# Antibody Design Against a Bacterial Thioesterase Domain-Containing Protein

The target is a bacterial thioesterase domain-containing protein: MMSLEDIIAEYLKHPMHHNLNMNVELGKNSATITMTIHDSVINLVGILHGAIYFKLIDDACFFAALSARESSFVATSNMTIHYLKPASKGVLIAHAKMITKQGRKYLCECEIKDEEGTIYTYGSGSFIEPKKSYDYQARFKQEPI

The starting antibody Fv, numbered sequentially along each chain: VH: QVQLQQSGAELVRPGTSVKISCKASGYNITFHFMGWVKQRPGHGLEWIGDIFPGSGKTNYNEKFKGKATLTADTSSSTAYMQLSSLTSEDSAVYFCATQTILYSYWGQGTTLTVSS VL: DIQMTQSSSSFSVSLGDRTTITCKASEDVLIFLAWFQQKPGNAPRLLISGASTLQTGVPSRFSGSGSGKDYTLSITSLQTEDVATYYCQQTYGKIKTFGGGTKLEIK

Structure prediction before any mutation:
């Protein structure tokens, strides 16, 4: 079974992520994702694409739930996000916390700040652990050509 | 476990300076603001300021500019608050608190008594 | 700086009753509002973040609501362990500020 550190390494290598200049750090029931804003994630008006705020919050909450060491995989059930301010440059820091677990349900919250303390986004939501476990190793043995 | 351990109580004379420490364990302080809060006996909570340890950037409540100086040392996982030109108005309990999301984890408090 | 006002500094409530504690911001804080409980001799305890998100280990009789400038903390079916001082804090600005606190007592 892959360690959480190994899962993060594969996450960062994934084609969707490897060009996003991301870093992931786990704590107990928590995760921190940092991302430097790159032109590839800027929308038509020159600010961070709204979907990238969601991605950061959703991924950070996912890792926060995994860091509780009670699940190998969780799926987003719902997420409420408040978009406060546009961002166009610099480093964004997504801090996520798994608040509680009830059976297979994980409640998480996350906020995105910069190094100045400006808050860009807050989100909260729930994640569900499926009844059947996911095998990361079977997936990752399909190495690219 | 996340834990914030503050330095012990201080008894000091007016006009001196004091440096209170807050040692973090159970997480990497680099990307988490550390806040500082003052509470005098019978008074509410006053936010002093915070620091982002990875960059050393600080935000201060205007009331505490010139009074408080916040620093952090990521290699020792410790944040510091120096209070200068102490008067009896500075006698209080001082807390550190991490901003993992909000102030989820607090130090135990450091009692400062400024007495002639 | 954003000023936070808790209109009542203290009040008494009967066991089992519902009570509310109010907090008003001098400007819109867009749900970036936290509630803390503090008992004598202890550090504050975070109860609610994001105006309404209940924290780990906080009983379901606590709830938060509000938006804009006006926020409330509600406690239903009051228990003896709920005797404490309650603070709101806005976290919207770079400069955080606390309300003055509301001390809750049992009749």
């Amino acid at each position: 079974m892959m360690s959480l550190e190994d899962i993060i390494a594969e996450y960062l290598k994934h084609p969707m992520h490897h060009n996003l200049n991301m870093n992931v750090e786990l704590g107990k029931n928590s995760a921190t994702i940092t991302m430097t804003i790159h032109d590839s994630v800027i929308n038509l008006v020159g600010i961070l694409h709204g979907a990238i705020y969601f991605k950061l919050i959703d991924d950070a909450c996912f890792f926060a739930a995994l860091s509780a060491r009670e699940s190998s995989f969780v799926a987003t059930s719902n997420m409420t996000i408040h978009y406060l301010k546009p961002a166009s440059k610099g480093v964004l820091i997504a801090h996520a916390k798994m608040i509680t677990k009830q059976g297979r349900k994980y409640l998480c919250e996350c906020e995105i700040k910069d190094e100045e303390g400006t808050i860009y986004t807050y989100g909260s939501g729930s994640f569900i652990e499926p009844k059947k476990s996911y095998d990361y190793q079977a997936r990752f043995k399909q190495e690219p050509i | 476990q996340v834990q914030l351990q503050q330095s012990g109580a201080e008894l000091v004379r007016p006009g001196t300076s004091v440096k209170i420490s807050c040692k973090a364990s159970g997480y990497n302080i680099t990307f988490h603001f550390m806040g500082w809060v003052k509470q005098r006996p019978g008074h509410g909570l006053e936010w002093i300021g915070d620091i982002f340890p990875g960059s050393g950037k600080t935000n201060y409540n205007e009331k505490f500019k010139g009074k408080a100086t916040l620093t952090a040392d990521t290699s020792s996982s410790t944040a510091y608050m120096q209070l200068s030109s102490l008067t009896s108005e500075d006698s209080a309990v001082y807390f550190c608190a991490t901003q993992t999301i909000l102030y989820s984890y607090w130090g135990q408090g450091t009692t400062l008594t400024v007495s002639s | 700086d954003i000023q936070m006002t808790q209109s009542s500094s203290s009040f008494s409530v009967s066991l089992g009753d519902r009570t509310t504690i109010t907090c008003k911001a001098s400007e819109d804080v867009l749900i970036f509002l936290a509630w803390f409980q503090q008992k004598p001799g202890n550090a504050p305890r975070l109860l609610i973040s994001g105006a309404s998100t209940l924290q780990t280990g906080v009983p379901s009789r606590f709830s938060g609501s509000g938006s804009g400038k006006d926020y409330t903390l509600s406690i239903t079916s009051l228990q003896t362990e709920d005797v404490a001082t309650y603070y709101c804090q806005q976290t919207y600005g770079k400069i955080k500020t606390f309300g003055g606190g509301t001390k809750l007592e049992i009749k």

All structures and outcomes here are computed predictions, and none comes from an experiment.

## Round 1

Problem: What does heavy N59D, in CDR-H2, do to the starting design, our first reference?

Solution: It is predicted to weaken binding greatly. Heavy Asn59 hydrogen-bonds to the backbone of target Glu116, whereas the aspartate variant has no reliable pose. Trading a hydrogen-bond donor for a negative charge probably suits this acidic loop poorly.

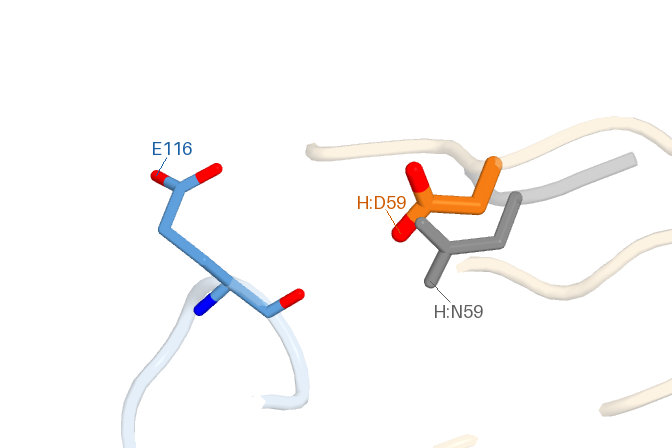
Heavy N59D beside target Glu116, with the old side chain gray, the new one orange and the target blue. These views use one predicted model apiece and draw its polar contacts as dashes; a bond that most other predictions lack is treated as absent in the text.

## Round 2

Problem: How do heavy F52D in CDR-H2 and light Y92M in CDR-L3 fare together?

Solution: The pair ranks far lower. In the reference, heavy Phe52 rests against target Ile93 and Glu115, and light Tyr92 against target Leu84 and Lys85. Without these rings, the antibody cannot be placed with confidence. Aspartate may repel target Glu115, but either replacement could be responsible.

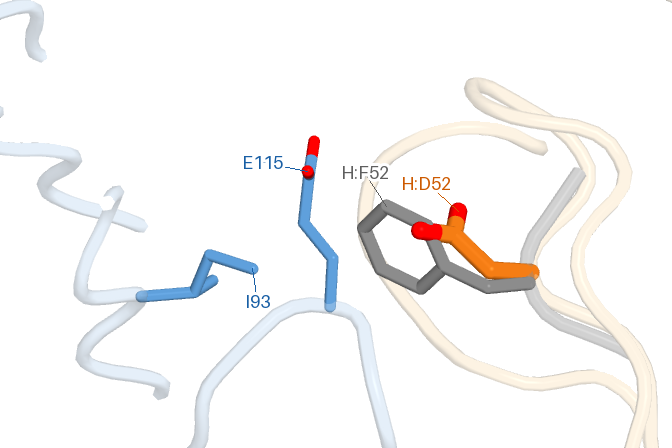
Heavy F52D, laid onto the reference pose, near target Ile93 and Glu115.

## Round 3

Problem: What follows from heavy S55R in CDR-H2 with heavy T100V in CDR-H3?

Solution: The result is a predicted loss. Both original residues only graze the target. Heavy Arg55 now forms a salt bridge with target Glu115, and heavy Val100 meets target Ser30, His95, Ala96 and Lys97. These added contacts look favorable and do not explain the drop.

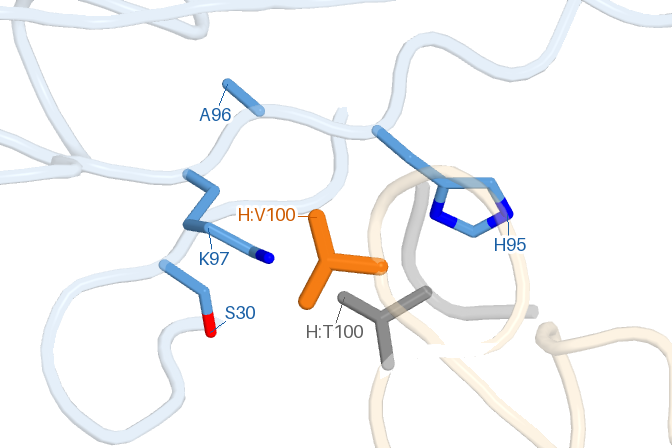
Heavy T100V with target Ser30, His95, Ala96 and Lys97.

## Round 4

Problem: Where does heavy F33Y in CDR-H1, paired with light S49P in the framework, leave the design?

Solution: It ranks about level, so the reference stays. Heavy Tyr33 keeps the ring's contact with target Gly117 and adds hydrogen bonds to the target backbone from Asp114 to Gly117. Light Pro49 gives up serine's hydrogen bond to target Glu109, and bonds to target Lys97 disappear elsewhere. The gains and losses may cancel.

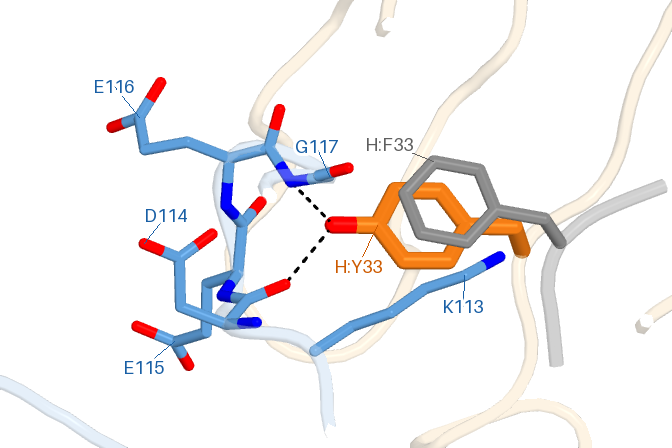
Heavy F33Y beside the target stretch from Lys113 to Gly117.

## Round 5

Problem: What happens with heavy F52S alone?

Solution: The variant is predicted to bind far worse, and its pose is uncertain. Serine is presumably too small to replace the ring against target Ile93 and Glu115. With no second replacement, the loss traces to heavy position 52.

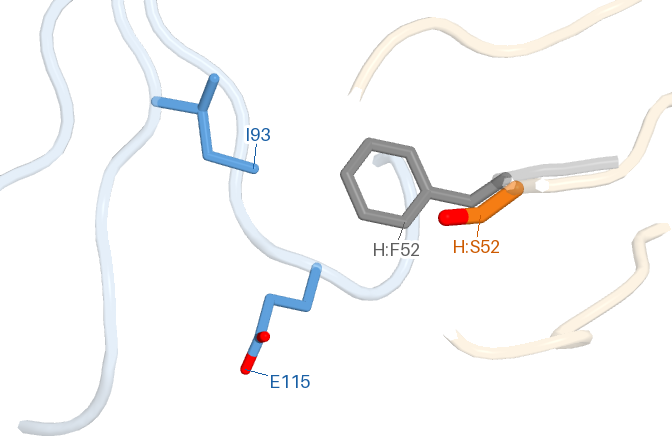
Heavy F52S near target Ile93 and Glu115.

## Round 6

Problem: How does the design respond to light T91Y in CDR-L3?

Solution: Predicted binding is essentially unchanged, and the replacement is not kept. Threonine only brushes target Ile119, while the larger tyrosine lies against it. That extra hydrophobic contact brings no evident benefit.

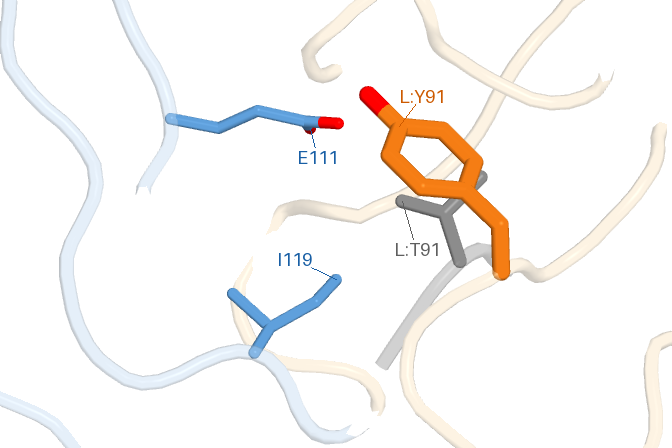
Light T91Y with target Glu111 and Ile119.

## Round 7

Problem: What is the effect of heavy K57Q in CDR-H2?

Solution: It is predicted to diminish binding sharply. Heavy Lys57 lies along target Glu116 and forms a salt bridge with it, and with neutral glutamine no dependable pose emerges. Together with round 1, this suggests that the acidic loop favors positive charge nearby.

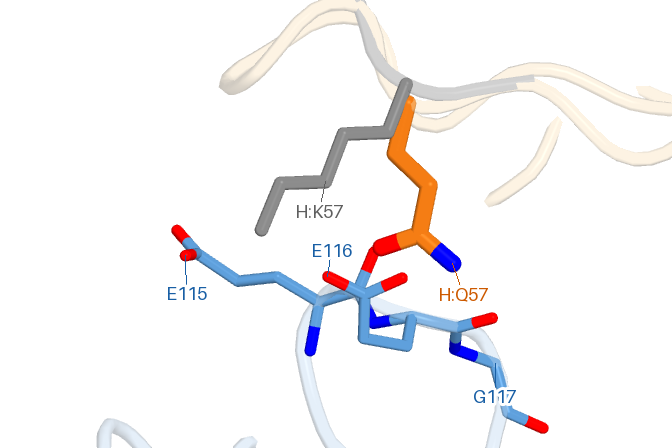
Heavy K57Q, laid onto the reference pose, near target Glu115, Glu116 and Gly117.

## Round 8

Problem: What comes of heavy F52W together with heavy Q99L in CDR-H3?

Solution: A large predicted loss follows. In the reference, heavy Phe52 covers target Ile93 and Glu115, while heavy Gln99 just reaches target His95 and Lys113. The variant has no convincing pose. Tryptophan may be too bulky, or leucine ill suited to polar neighbors, but the two effects cannot be separated.

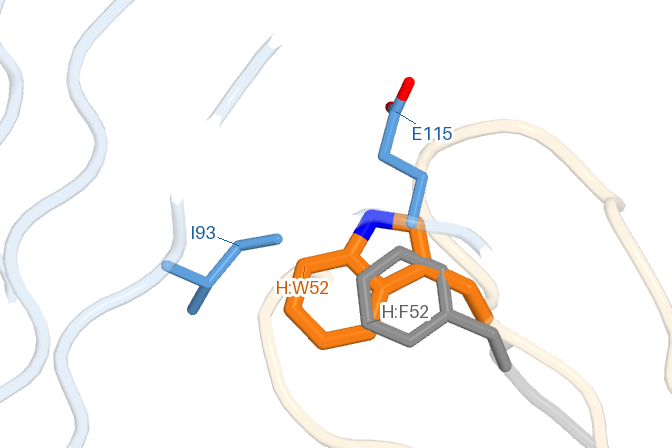
Heavy F52W near target Ile93 and Glu115.

## Round 9

Problem: How does heavy F33K compare with the reference?

Solution: It ranks far lower. Heavy Phe33 lies on target Gly117, and the lysine variant cannot be positioned reliably. Glycine leaves the backbone accessible, which probably suits a flat ring better than a flexible, charged chain, even with glutamates close by.

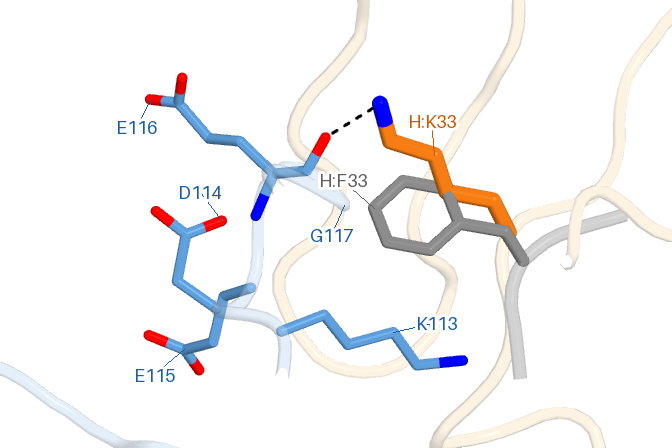
Heavy F33K beside the target stretch from Lys113 to Gly117.

## Round 10

Problem: What should we expect from heavy F52N with heavy S104G in CDR-H3?

Solution: The pair is predicted to bind worse. Heavy Asn52 exchanges the ring's packing for a hydrogen bond to the backbone of target Glu115. Heavy Gly104 loses serine's bond to target Lys97, although heavy Leu102 gains contacts there. Lost hydrophobic packing may again matter, but neither replacement is isolated.

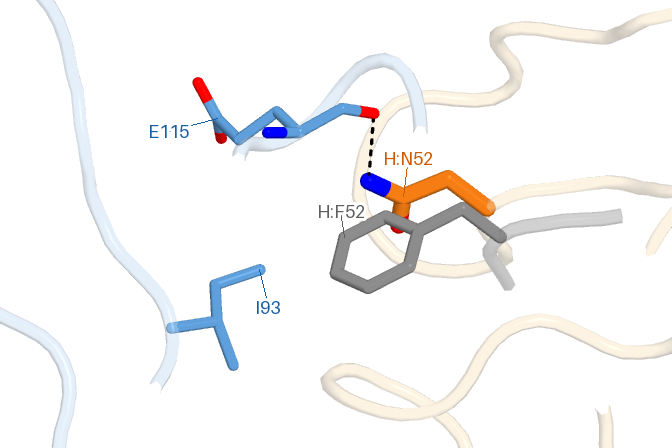
Heavy F52N near target Ile93 and Glu115.

## Round 11

Problem: What does heavy F31Y do in CDR-H1?

Solution: The prediction hardly moves, and the reference stands. Either residue sits against target Thr34 and hydrogen-bonds through its backbone to target His95. The added hydroxyl appears to find no useful partner.

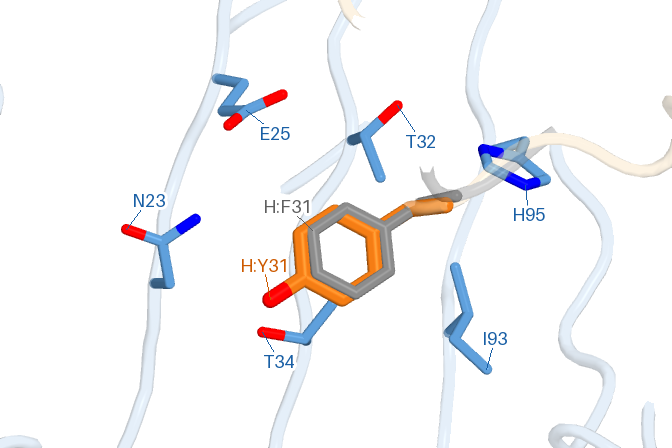
Heavy F31Y with target residues including Glu25, Thr32, Thr34 and His95.

## Round 12

Problem: How does light L54A in CDR-L2 fare?

Solution: It ranks about the same and is not carried forward. Leucine and alanine both merely skim target Ile99, so this side chain probably contributes little to the interface.

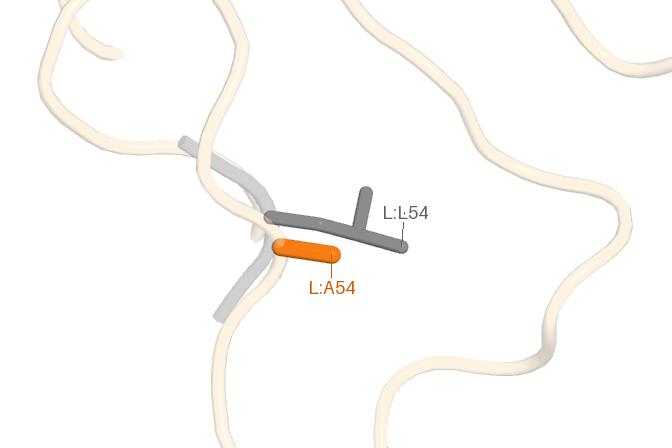
Light L54A, with no target residue close enough to be drawn.

## Round 13

Problem: What follows from heavy L102G in CDR-H3?

Solution: It is predicted to strengthen binding, and the variant becomes the reference. Leucine scarcely reaches target Glu111, and glycine makes no steady contact here. Elsewhere, the backbone of heavy Ile101 gains a hydrogen bond to target Lys97, and heavy Lys57 adds a salt bridge to target Glu115. Removing a bulky, little-used side chain may let the loop settle more favorably.

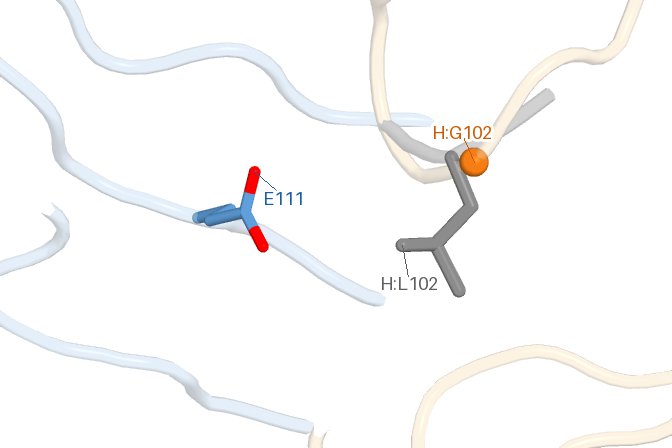
Heavy L102G near target Glu111.

## Round 14

Problem: What happens when heavy T100S in CDR-H3 accompanies light S49F in the framework?

Solution: The pair gives a predicted gain, and both replacements enter the reference. Heavy Thr100 has a backbone hydrogen bond to target Lys113, whereas serine rests on target His95. Light Phe49 trades serine's bond to target Glu109 for packing against that residue and target Ile99. Light Gln55 also loses its bond to target Glu109, while light Thr53 switches to that glutamate from target Tyr122. Covering the hydrophobic isoleucine may help, though neither replacement can take sole credit.

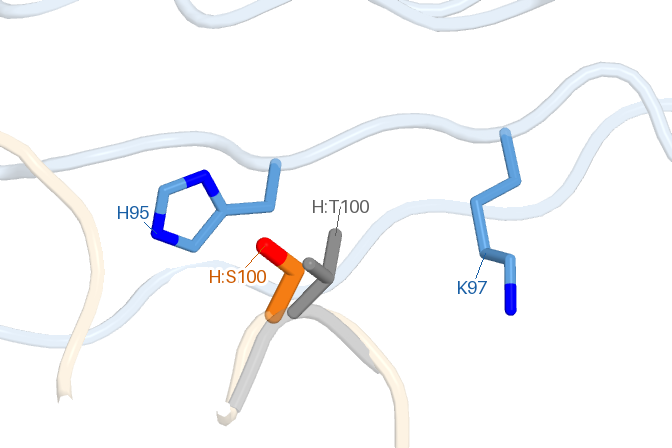
Heavy T100S with target His95 and Lys97.

## Round 15

Problem: Where does heavy F33N leave the design?

Solution: It is predicted to weaken binding severely. Heavy Phe33 now lies across target Glu116 and Gly117, and asparagine yields no trustworthy pose. Since tyrosine is tolerated in round 4 and lysine is not in round 9, the position seems to need an aromatic ring.

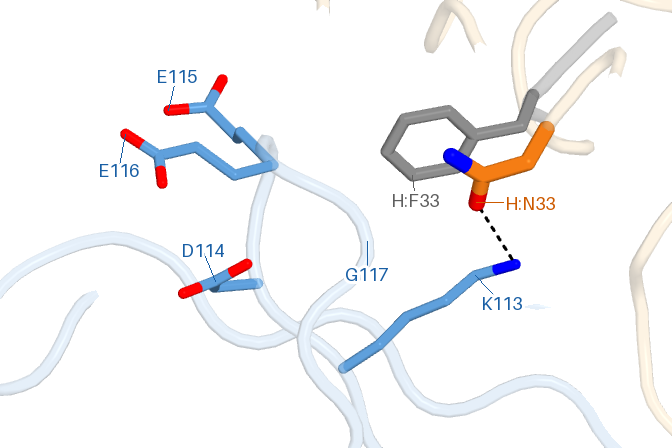
Heavy F33N beside the target stretch from Lys113 to Gly117.

## Round 16

Problem: What is the effect of heavy F31M?

Solution: It is predicted to boost binding and joins the reference. Phenylalanine touches target Glu25, Thr32 and Thr34. Methionine keeps these and also reaches target Asn23, Val24 and Ile33, although the backbone bond to target His95 goes. Heavy His32 and the backbone of heavy Asn28 gain hydrogen bonds to target Glu25. A flexible chain probably follows these strands more closely than a rigid ring does.

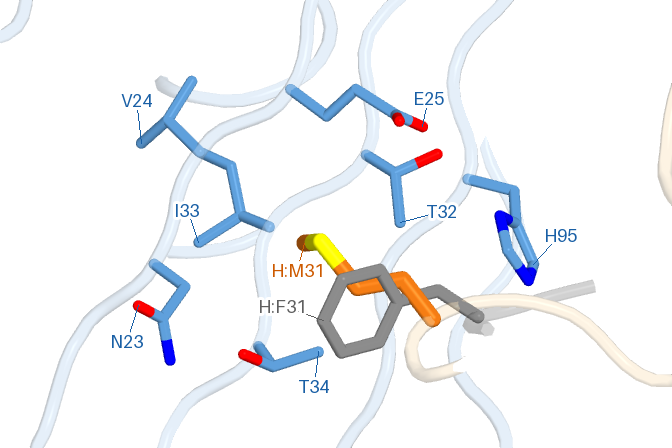
Heavy F31M with target Asn23 to Glu25, Thr32 to Thr34, and His95.

## Round 17

Problem: How does heavy Y103H in CDR-H3 compare?

Solution: Predicted binding holds steady, so the reference is retained. Tyrosine only grazes target Ser30 and His95, and histidine makes no lasting contact. The backbone hydrogen bond that heavy Gly102 has by now acquired shifts from target Lys97 to target Ser30, plausibly an even trade.

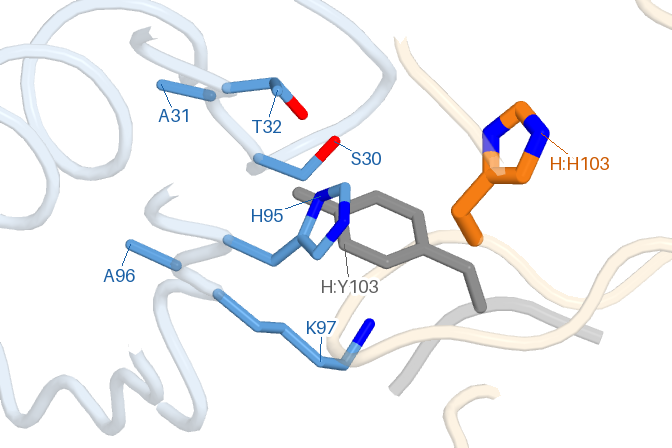
Heavy Y103H with target Ser30 to Thr32 and His95 to Lys97.

## What the target wants

The best design comes from round 16 and ranks far higher than the start. It carries heavy F31M, T100S and L102G, plus light S49F.

Its sequence: VH: QVQLQQSGAELVRPGTSVKISCKASGYNITMHFMGWVKQRPGHGLEWIGDIFPGSGKTNYNEKFKGKATLTADTSSSTAYMQLSSLTSEDSAVYFCATQSIGYSYWGQGTTLTVSS VL: DIQMTQSSSSFSVSLGDRTTITCKASEDVLIFLAWFQQKPGNAPRLLIFGASTLQTGVPSRFSGSGSGKDYTLSITSLQTEDVATYYCQQTYGKIKTFGGGTKLEIK

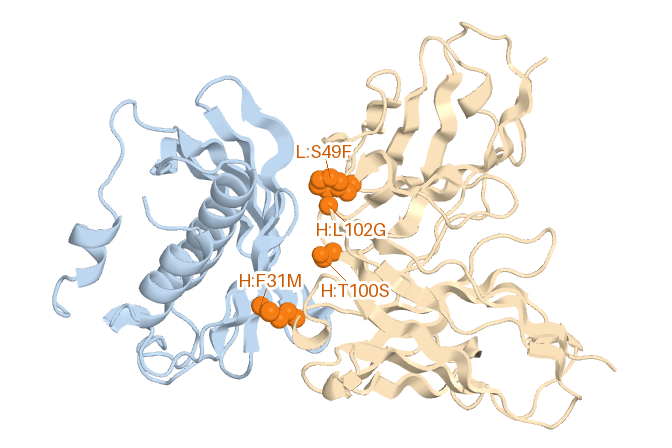
The final complex, with the target pale blue, the antibody pale orange and side chains that differ from the start as orange spheres.

The predictions favor a firm hold on the target segment from Glu115 to Gly117. That means an aromatic ring at heavy 33, phenylalanine at heavy 52, a positive charge at heavy 57 and a neutral hydrogen-bond donor at heavy 59.

Along the target's strands, they favor flexible, hydrophobic methionine at heavy 31, and glycine at heavy 102 beside the closely packed heavy Ile101. Small serine at heavy 100 and aromatic phenylalanine at light 49 are favored as a pair. Light Leu30, Ile31 and Phe32 cover target Leu84, Ile119 and Tyr122 in the model, though no round tests them.

The predictions argue against adding negative charge or removing the heavy-chain lysine near target Glu116, and against exchanging the rings at heavy 33 and 52 for non-aromatic polar side chains. They also give no automatic reward for extra contacts, since a variant that touches more of the target can still rank level or lower.